The starting design was a helical minibinder of 70 residues, set against a DUF3237 domain-containing protein from Bacillota. Nothing here was measured; all structures and outcomes were predicted.

Target: MNLEAEHIMTIHVQCSKDMEVRNNGAGFLRVIPIIGGRVEGKICGEVVPGGADWNTSLEADISHVCARYLIKTDDGEYIDVHNEGNIRFDINSKIKTSPKFKADIKGKYAWLNYGVYVAALDFGNQEGQVIITVYKLK

Starting binder: SKRKEKRAKARKLLRKARKKDGDDFRDAAKELAKALVELFGEDAPMFRFLARFYPPWQLKLAEQYLDRND

The predicted pose of the binder on its target:
């Protein structure tokens, strides 16, 4: 049985200079600030500044990413994003993550509170730009 | 060729970075990351992103690119 997925949104995240906590015994930790961006698709809006990615290098070629931030929709609602994954840096690897969302249960985006979501992570043309393509499993 | 010269420069920087640790390693990794962006940047936005953050594990990825990607 093959799973099917529907594209929900594409999040263009702008990051700034990281802050290095360095090796804490469980890996090399850096915190990468999220300073803005745009969202397009079934949801349109802005990435609210003030979030960050807690990024830990676990092995020579493996990192744990844990990004937390808000999206402000163009119609004025806020969506909490918690995007997490263990990724391998390899010339052939395709980066995938497991985002979770929280939205107002009385709002237009309450459907984000349930279901299973996956994302593909790519890097944009601008310095510090990350592109997150979000899909919902059918 | 110019591409062959750029690959040779990047391999030399990779060897230098392997011999360093601590802050010296971070400086060498930064220099290596810049060389990789010059060599692969138009075709690999990932290197553009990584050059800003200088992650220590890039030596393994850099070697893979230098060994396989012409």
């Amino acid at each position: 049985m093959n799973l099917e997925a529907e594209h929900i949104m594409t999040i263009h995240v702008q990051c700034s200079k990281d802050m290095e906590v360095r090796n804490n015994g469980a890996g090399f930790l850096r915190v990468i600030p999220i300073i803005g961006g745009r969202v397009e698709g079934k949801i349109c809006g802005e990435v609210v500044p003030g979030g960050a990615d807690w990024n830990t290098s676990l092995e020579a070629d493996i990192s744990h990413v844990c990004a937390r931030y808000l999206i402000k929709t163009d119609d004025g609602e806020y969506i909490d994003v918690h995007n997490e994954g263990n990724i391998r840096f390899d010339i052939n690897s395709k980066i995938k993550t497991s985002p979770k969302f929280k939205a107002d249960i009385k709002g237009k985006y309450a459907w984000l509170n349930y279901g299973v979501y996956v994302a593909a992570l790519d890097f944009g043309n601008q310095e510090g730009q990350v592109i997150i393509t979000v899909y919902k499993l059918k | 060729s110019k591409r062959k010269e750029k690959r040779a420069k990047a391999r030399k920087l990779l060897r230098k970075a392997r011999k360093k640790d601590g802050d010296d390693f971070r400086d060498a990794a930064k220099e290596l990351a810049k060389a990789l962006v010059e060599l692969f940047g138009e075709d690999a936005p990932m290197f553009r992103f990584l050059a800003r953050f200088y992650p220590p594990w890039q030596l393994k990825l850099a070697e893979q690119y230098l060994d396989r990607n012409d």

Binder helix 3 laid Pro45, Met46, Phe49 and Phe53 across a largely hydrophobic surface that included target Ile32, Phe123 and Val130. Helix 4 met the target loops bearing Ala60 and Asp61 and Phe89 to Ile91, while helix 2 made salt bridges to target Glu20 and Arg22. Each step applied one or two swaps to the incumbent, the best binder so far.

## Step 1: M46F

Binder Met46 lay against target Phe89 and Phe123. Predicted affinity after M46F was reduced, and the swap was dropped. The variant could not be placed reliably; a rigid ring may have fitted less easily than flexible methionine.

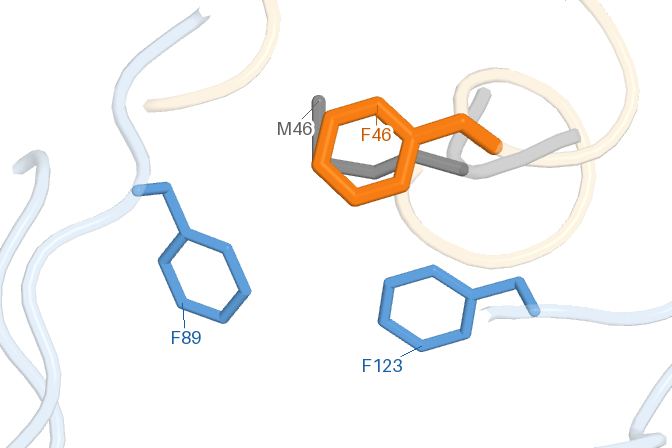
M46F beside target Phe89 and Phe123, with the old side chain gray, the new one orange and target residues blue. Here and below, any dashes link polar atoms that lie close in one sampled model; the text follows the consensus of the predictions, so the two can differ.

## Step 2: W57Y

Binder Trp57 touched target Ser57, Ala60, Asp61 and Phe89. With W57Y in place, the modelled binder appeared to underperform the incumbent. Its position was too uncertain for contacts to explain the loss, and tryptophan stayed.

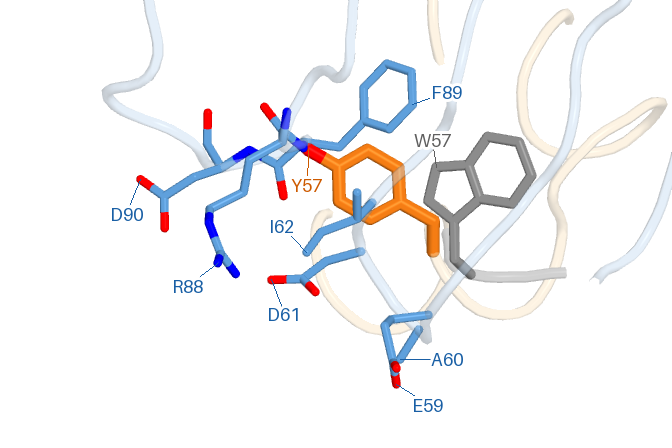
W57Y laid onto the earlier pose, near target Ala60, Asp61 and Phe89.

## Step 3: W57A

The same tryptophan, lodged between two target loops, was next changed to alanine. W57A was predicted to be highly beneficial for binding and gave the new incumbent.

The binder shifted. Its Ala57 still touched target Phe89 and formed a backbone-to-backbone hydrogen bond with target Ala60. Binder Leu50 reached Phe89 as Met46 left it, binder Phe53 gained target Ser16 and Gly128, and binder Asp23 lost its salt bridge to target Arg22. Removing the aromatic group, which tyrosine had not done, probably let helix 4 sit closer.

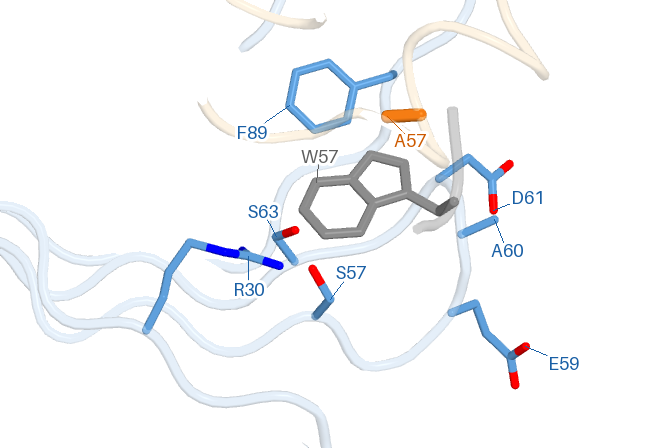
W57A among target Ser57, Ala60, Asp61 and Phe89.

## Step 4: F49I

Binder Phe49 rested on target Phe123, Gly128, Gln129 and Val130. With F49I in place, predicted binding fell sharply, and the swap was discarded. No dependable pose emerged, but a shorter, branched side chain plausibly could not cover the patch as a flat ring did.

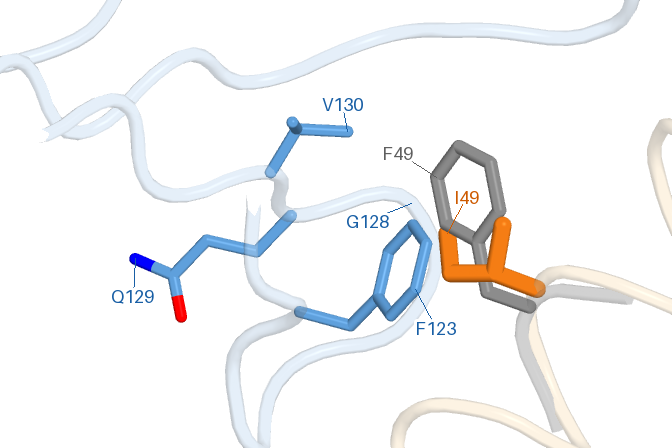
F49I beside target Phe123, Gly128, Gln129 and Val130.

## Step 5: L13K/F53Y

Binder Leu13 had no lasting target contact, whereas Phe53 touched target Ser16, Asp18, Ile32 and Gly128 and bonded through its backbone to target Arg30. Incorporating L13K/F53Y was expected to boost affinity, and both swaps were kept.

Tyr53 preserved those contacts and added a hydrogen bond to the Ser16 backbone, although binder Gln64 lost one to target Asp90. Lys13 stayed off the interface. The new hydroxyl was a plausible cause, but neither swap was tested alone.

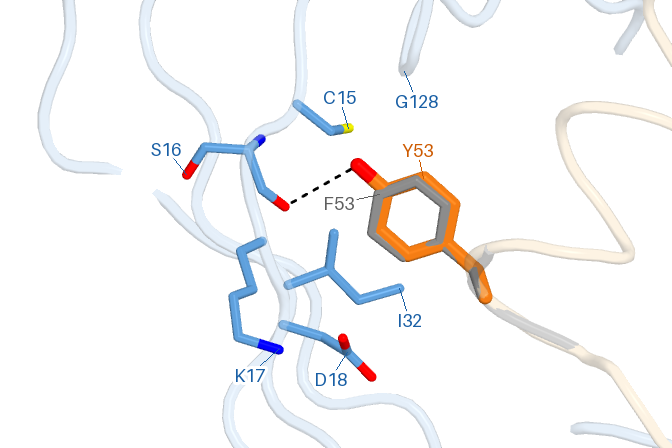
F53Y among target Ser16, Asp18, Ile32 and Gly128.

## Step 6: R26K/R68E

Binder Arg26 formed a salt bridge with target Glu20, and binder Arg68 leaned on target Ile91. Computed affinity after R26K/R68E was reduced, so the incumbent stood.

Lys26 kept the bridge, but Glu68 only grazed target Ile91 and Asn92, and binder Gln64 lost its hydrogen bond to the Ile91 backbone. Binder Met46 and Tyr54 gained target Ile91 and Arg30, respectively, apparently without compensating. This step could not separate the two swaps.

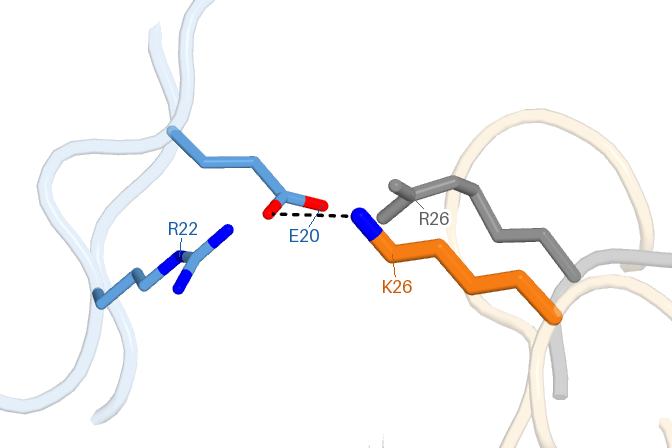
R26K near target Glu20 and Arg22.

## Step 7: P56K

Binder Pro56, early in helix 4, touched target Ala60. With P56K in place, the modelled binder appeared roughly to match the incumbent, which was retained. Lysine kept that contact, and binder Gln64 regained its hydrogen bond to target Asp90 without evident benefit.

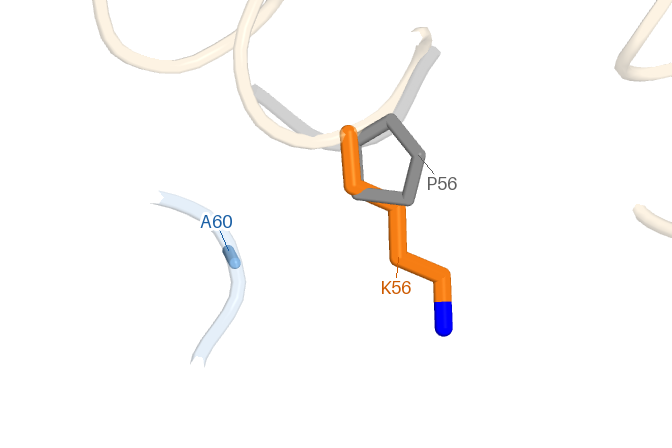
P56K beside target Ala60.

## Step 8: D21R

Asp21 lay in a binder loop with no persistent target contact. D21R was predicted to be detrimental to binding and was dropped. Arginine found no steady partner either, so contacts left the loss unexplained.

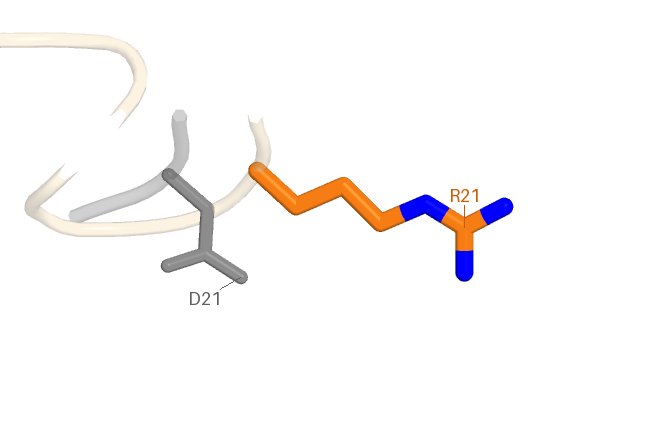
D21R, with no target residue close enough to draw.

## Step 9: P56D/R68Q

Binder Pro56 and Arg68 touched target Ala60 and Ile91, respectively. With P56D/R68Q in place, predicted binding stayed about level, and the incumbent remained. Both contacts survived, suggesting that neither proline at 56 nor positive charge at 68 was essential.

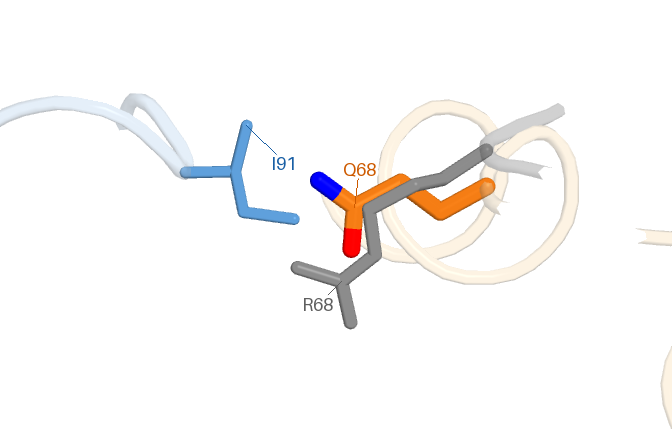
R68Q beside target Ile91.

## Step 10: R68E

Binder Arg68, resting on target Ile91, was now changed alone. Incorporating R68E was expected to reduce affinity greatly, and arginine stayed.

Glutamate again merely brushed target Ile91 and Asn92. The gains at binder Met46 and Tyr54 recurred, but Gln64 lost its bond to the Ile91 backbone and Pro45 left target Gly124. Since glutamine had been tolerated in step 9, negative charge was the likely problem, perhaps because this target loop also carried Asp90.

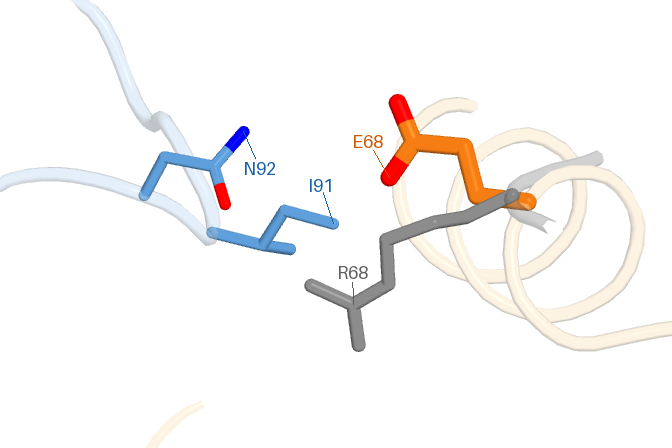
R68E near target Ile91 and Asn92.

## Step 11: Y53K/P56L

Binder Tyr53 lay against target Ser16, Asp18, Ile32 and Gly128, and binder Pro56 against target Ala60. Predicted affinity after Y53K/P56L was reduced, and neither swap was kept.

Lys53 retained the hydrogen bonds to target Ser16 and Arg30 and gained a salt bridge to Asp18, but lost the ring's packing. Leu56 still touched Ala60. The lost packing may have outweighed the ion pair, though the swaps were not separated.

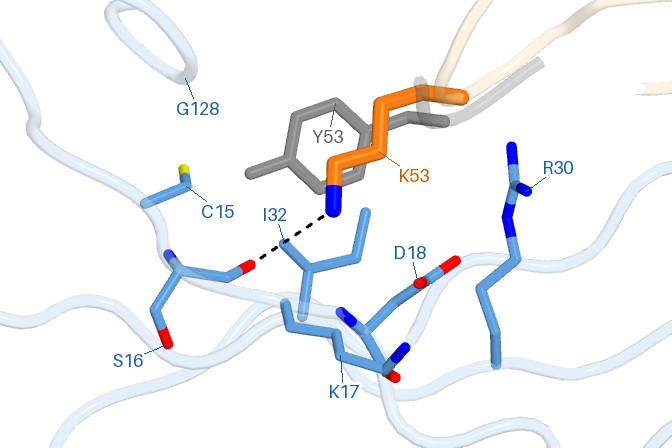
Y53K among target Ser16, Asp18, Arg30 and Ile32.

## Step 12: Y65F

Binder Tyr65, in helix 4, sat against target Ile91. With Y65F in place, the modelled binder appeared to fall far short of the incumbent, so tyrosine stayed.

The ring still touched Ile91, as binder Met46 now did, but binder Gln64 lost both its packing and its hydrogen bond there. The hydroxyl had shown no bond to the target, so it may have helped indirectly, by positioning helix 4.

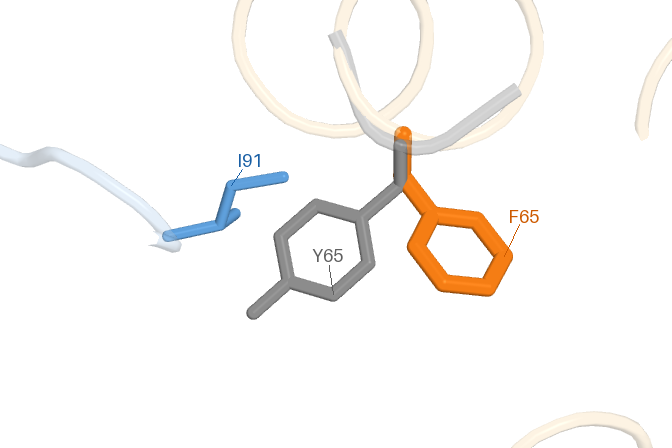
Y65F beside target Ile91.

## Step 13: Y54N

Tyr54, in the binder loop between helices 3 and 4, hydrogen-bonded to target Asn55 and touched both it and target Phe89. Applied to this binder, Y54N was predicted to be beneficial and was carried forward.

Asn54 instead lay against target Arg30 and hydrogen-bonded to target Ser63, while binder Leu61 left target Ile91. A compact amide probably suited these polar neighbours better than a large ring.

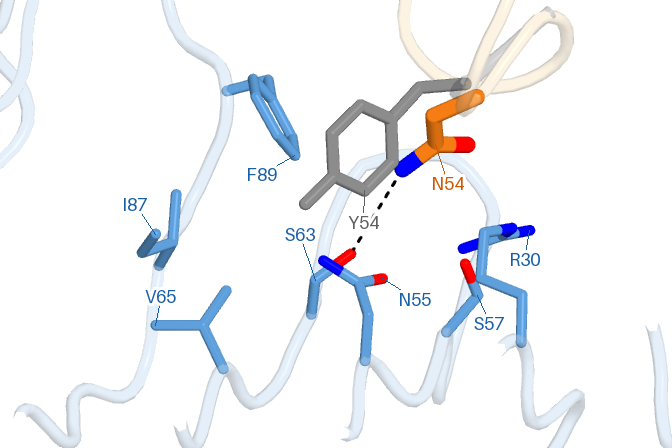
Y54N among target Arg30, Asn55, Ser63 and Phe89.

## Step 14: A57E/K60N

Binder Ala57 bonded to the backbone of target Ala60 and touched target Phe89; binder Lys60 lay along target Ala60 and Asp61. With A57E/K60N in place, computed binding fell steeply, and the pair was discarded.

Glu57 hydrogen-bonded to target Ser57 and Ser63, and Asn60 kept lysine's contacts, but target Ala60 lost both the backbone bond and its contact with binder Pro56. Confining a carboxylate and removing a positive charge near Asp61 could each have contributed.

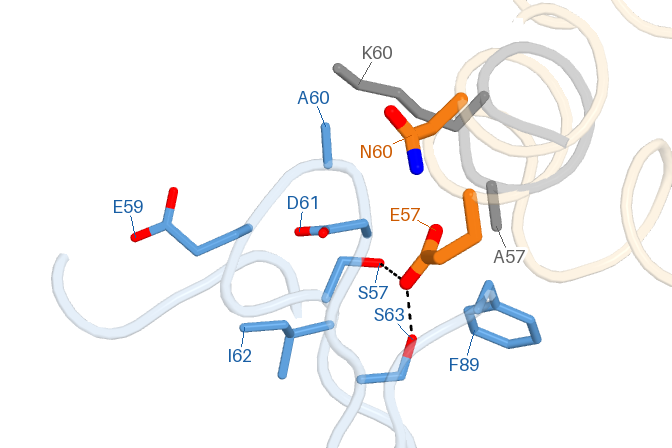
A57E/K60N near target Ser57, Ala60, Asp61 and Ser63.

## Step 15: P56K/R68E

Binder Pro56 and Arg68 still rested on target Ala60 and Ile91. Incorporating P56K/R68E was expected to reduce affinity severely, and the incumbent held.

Lys56 scarcely reached Ala60, and Glu68 had no stable contact. Binder Arg48 gained a bond to the backbone of target Asn125, but the losses at binder Pro45 and Gln64 repeated those of step 10. The earlier single swaps pointed to R68E as the main cause.

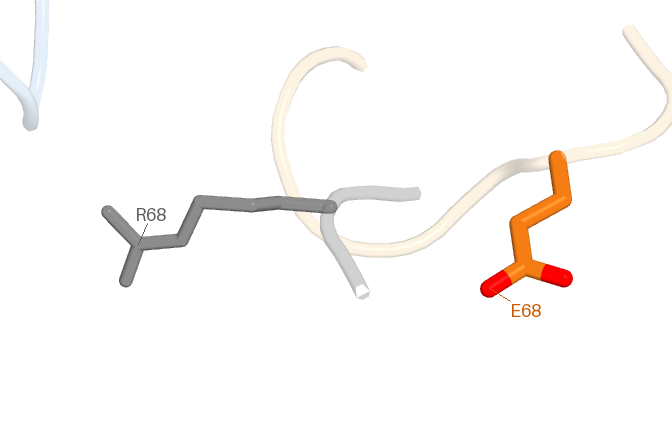
R68E with the old binder laid onto the new pose and no target residue near enough to draw.

## Step 16: M46W

Binder Met46 now touched only target Phe123. Predicted affinity after M46W was greatly reduced, and methionine stayed. Tryptophan reached target Phe89 as well, so contacts alone did not explain the loss; as with phenylalanine, a rigid ring may have crowded the site.

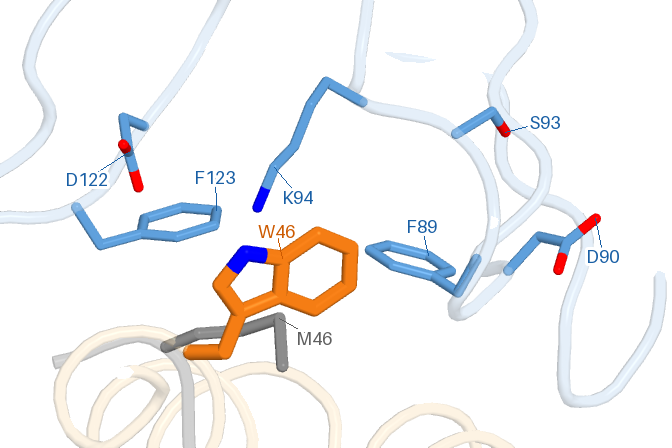
M46W near target Phe89 and Phe123.

## Step 17: R48K

Binder Arg48, in helix 3, had no consistent target partner. With R48K in place, the modelled binder appeared about equal to the incumbent, and the swap was not adopted. Lysine kept the charge and likewise stayed clear of the target, which probably explained the indifference.

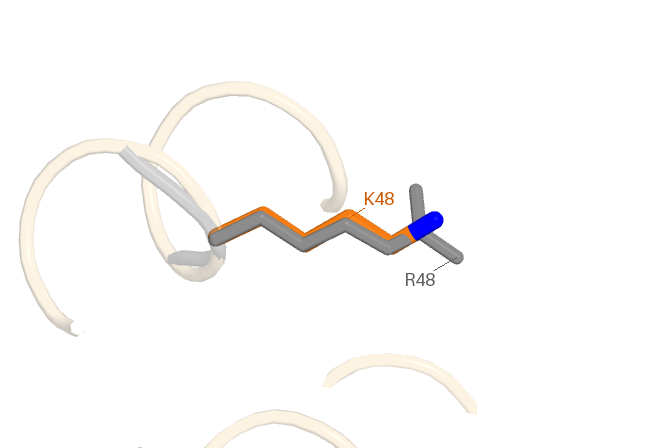
R48K, with no target residue close enough to show.

## The resulting design

The best design carried L13K/F53Y/Y54N/W57A. It was predicted to bind far better than the start, with a confidently modelled interface.

Final binder: SKRKEKRAKARKKLRKARKKDGDDFRDAAKELAKALVELFGEDAPMFRFLARYNPPAQLKLAEQYLDRND

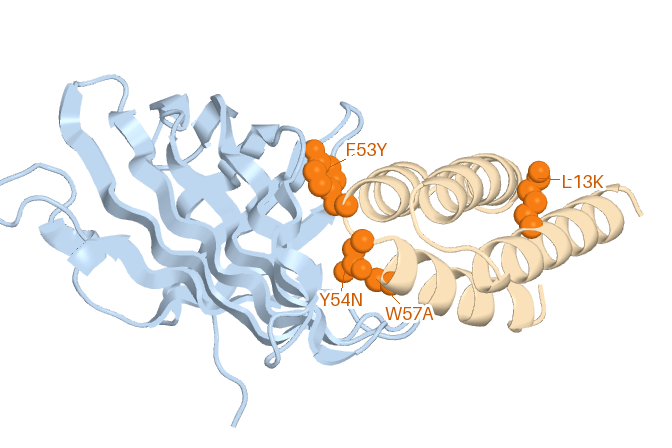
The final complex, with the target pale blue, the binder pale orange and the L13K/F53Y/Y54N/W57A side chains as orange spheres.

On binder helix 3, the predictions favored phenylalanine at 49 against target Phe123 and Val130, and flexible methionine at 46. Tyrosine at 53, adopted together with Lys13, combined ring packing with a bond to the target Ser16 backbone. Just beyond, they favored small residues: asparagine at 54 to meet target Ser63, and above all alanine at 57, beside target Ala60 and Phe89. Around target Ile91, they favored keeping binder Tyr65, the hydrogen bond from Gln64, and arginine or possibly glutamine at 68. Binder positions 48 and 56 tolerated lysine.

The predictions argued against aromatic rings at binder positions 46 and 57, isoleucine at 49, phenylalanine at 65, glutamate at 68 and arginine at 21, as well as the pairs Y53K/P56L and A57E/K60N. Overall, they favored close packing and hydrogen bonds to the target's backbone over extra bulk or new charged contacts.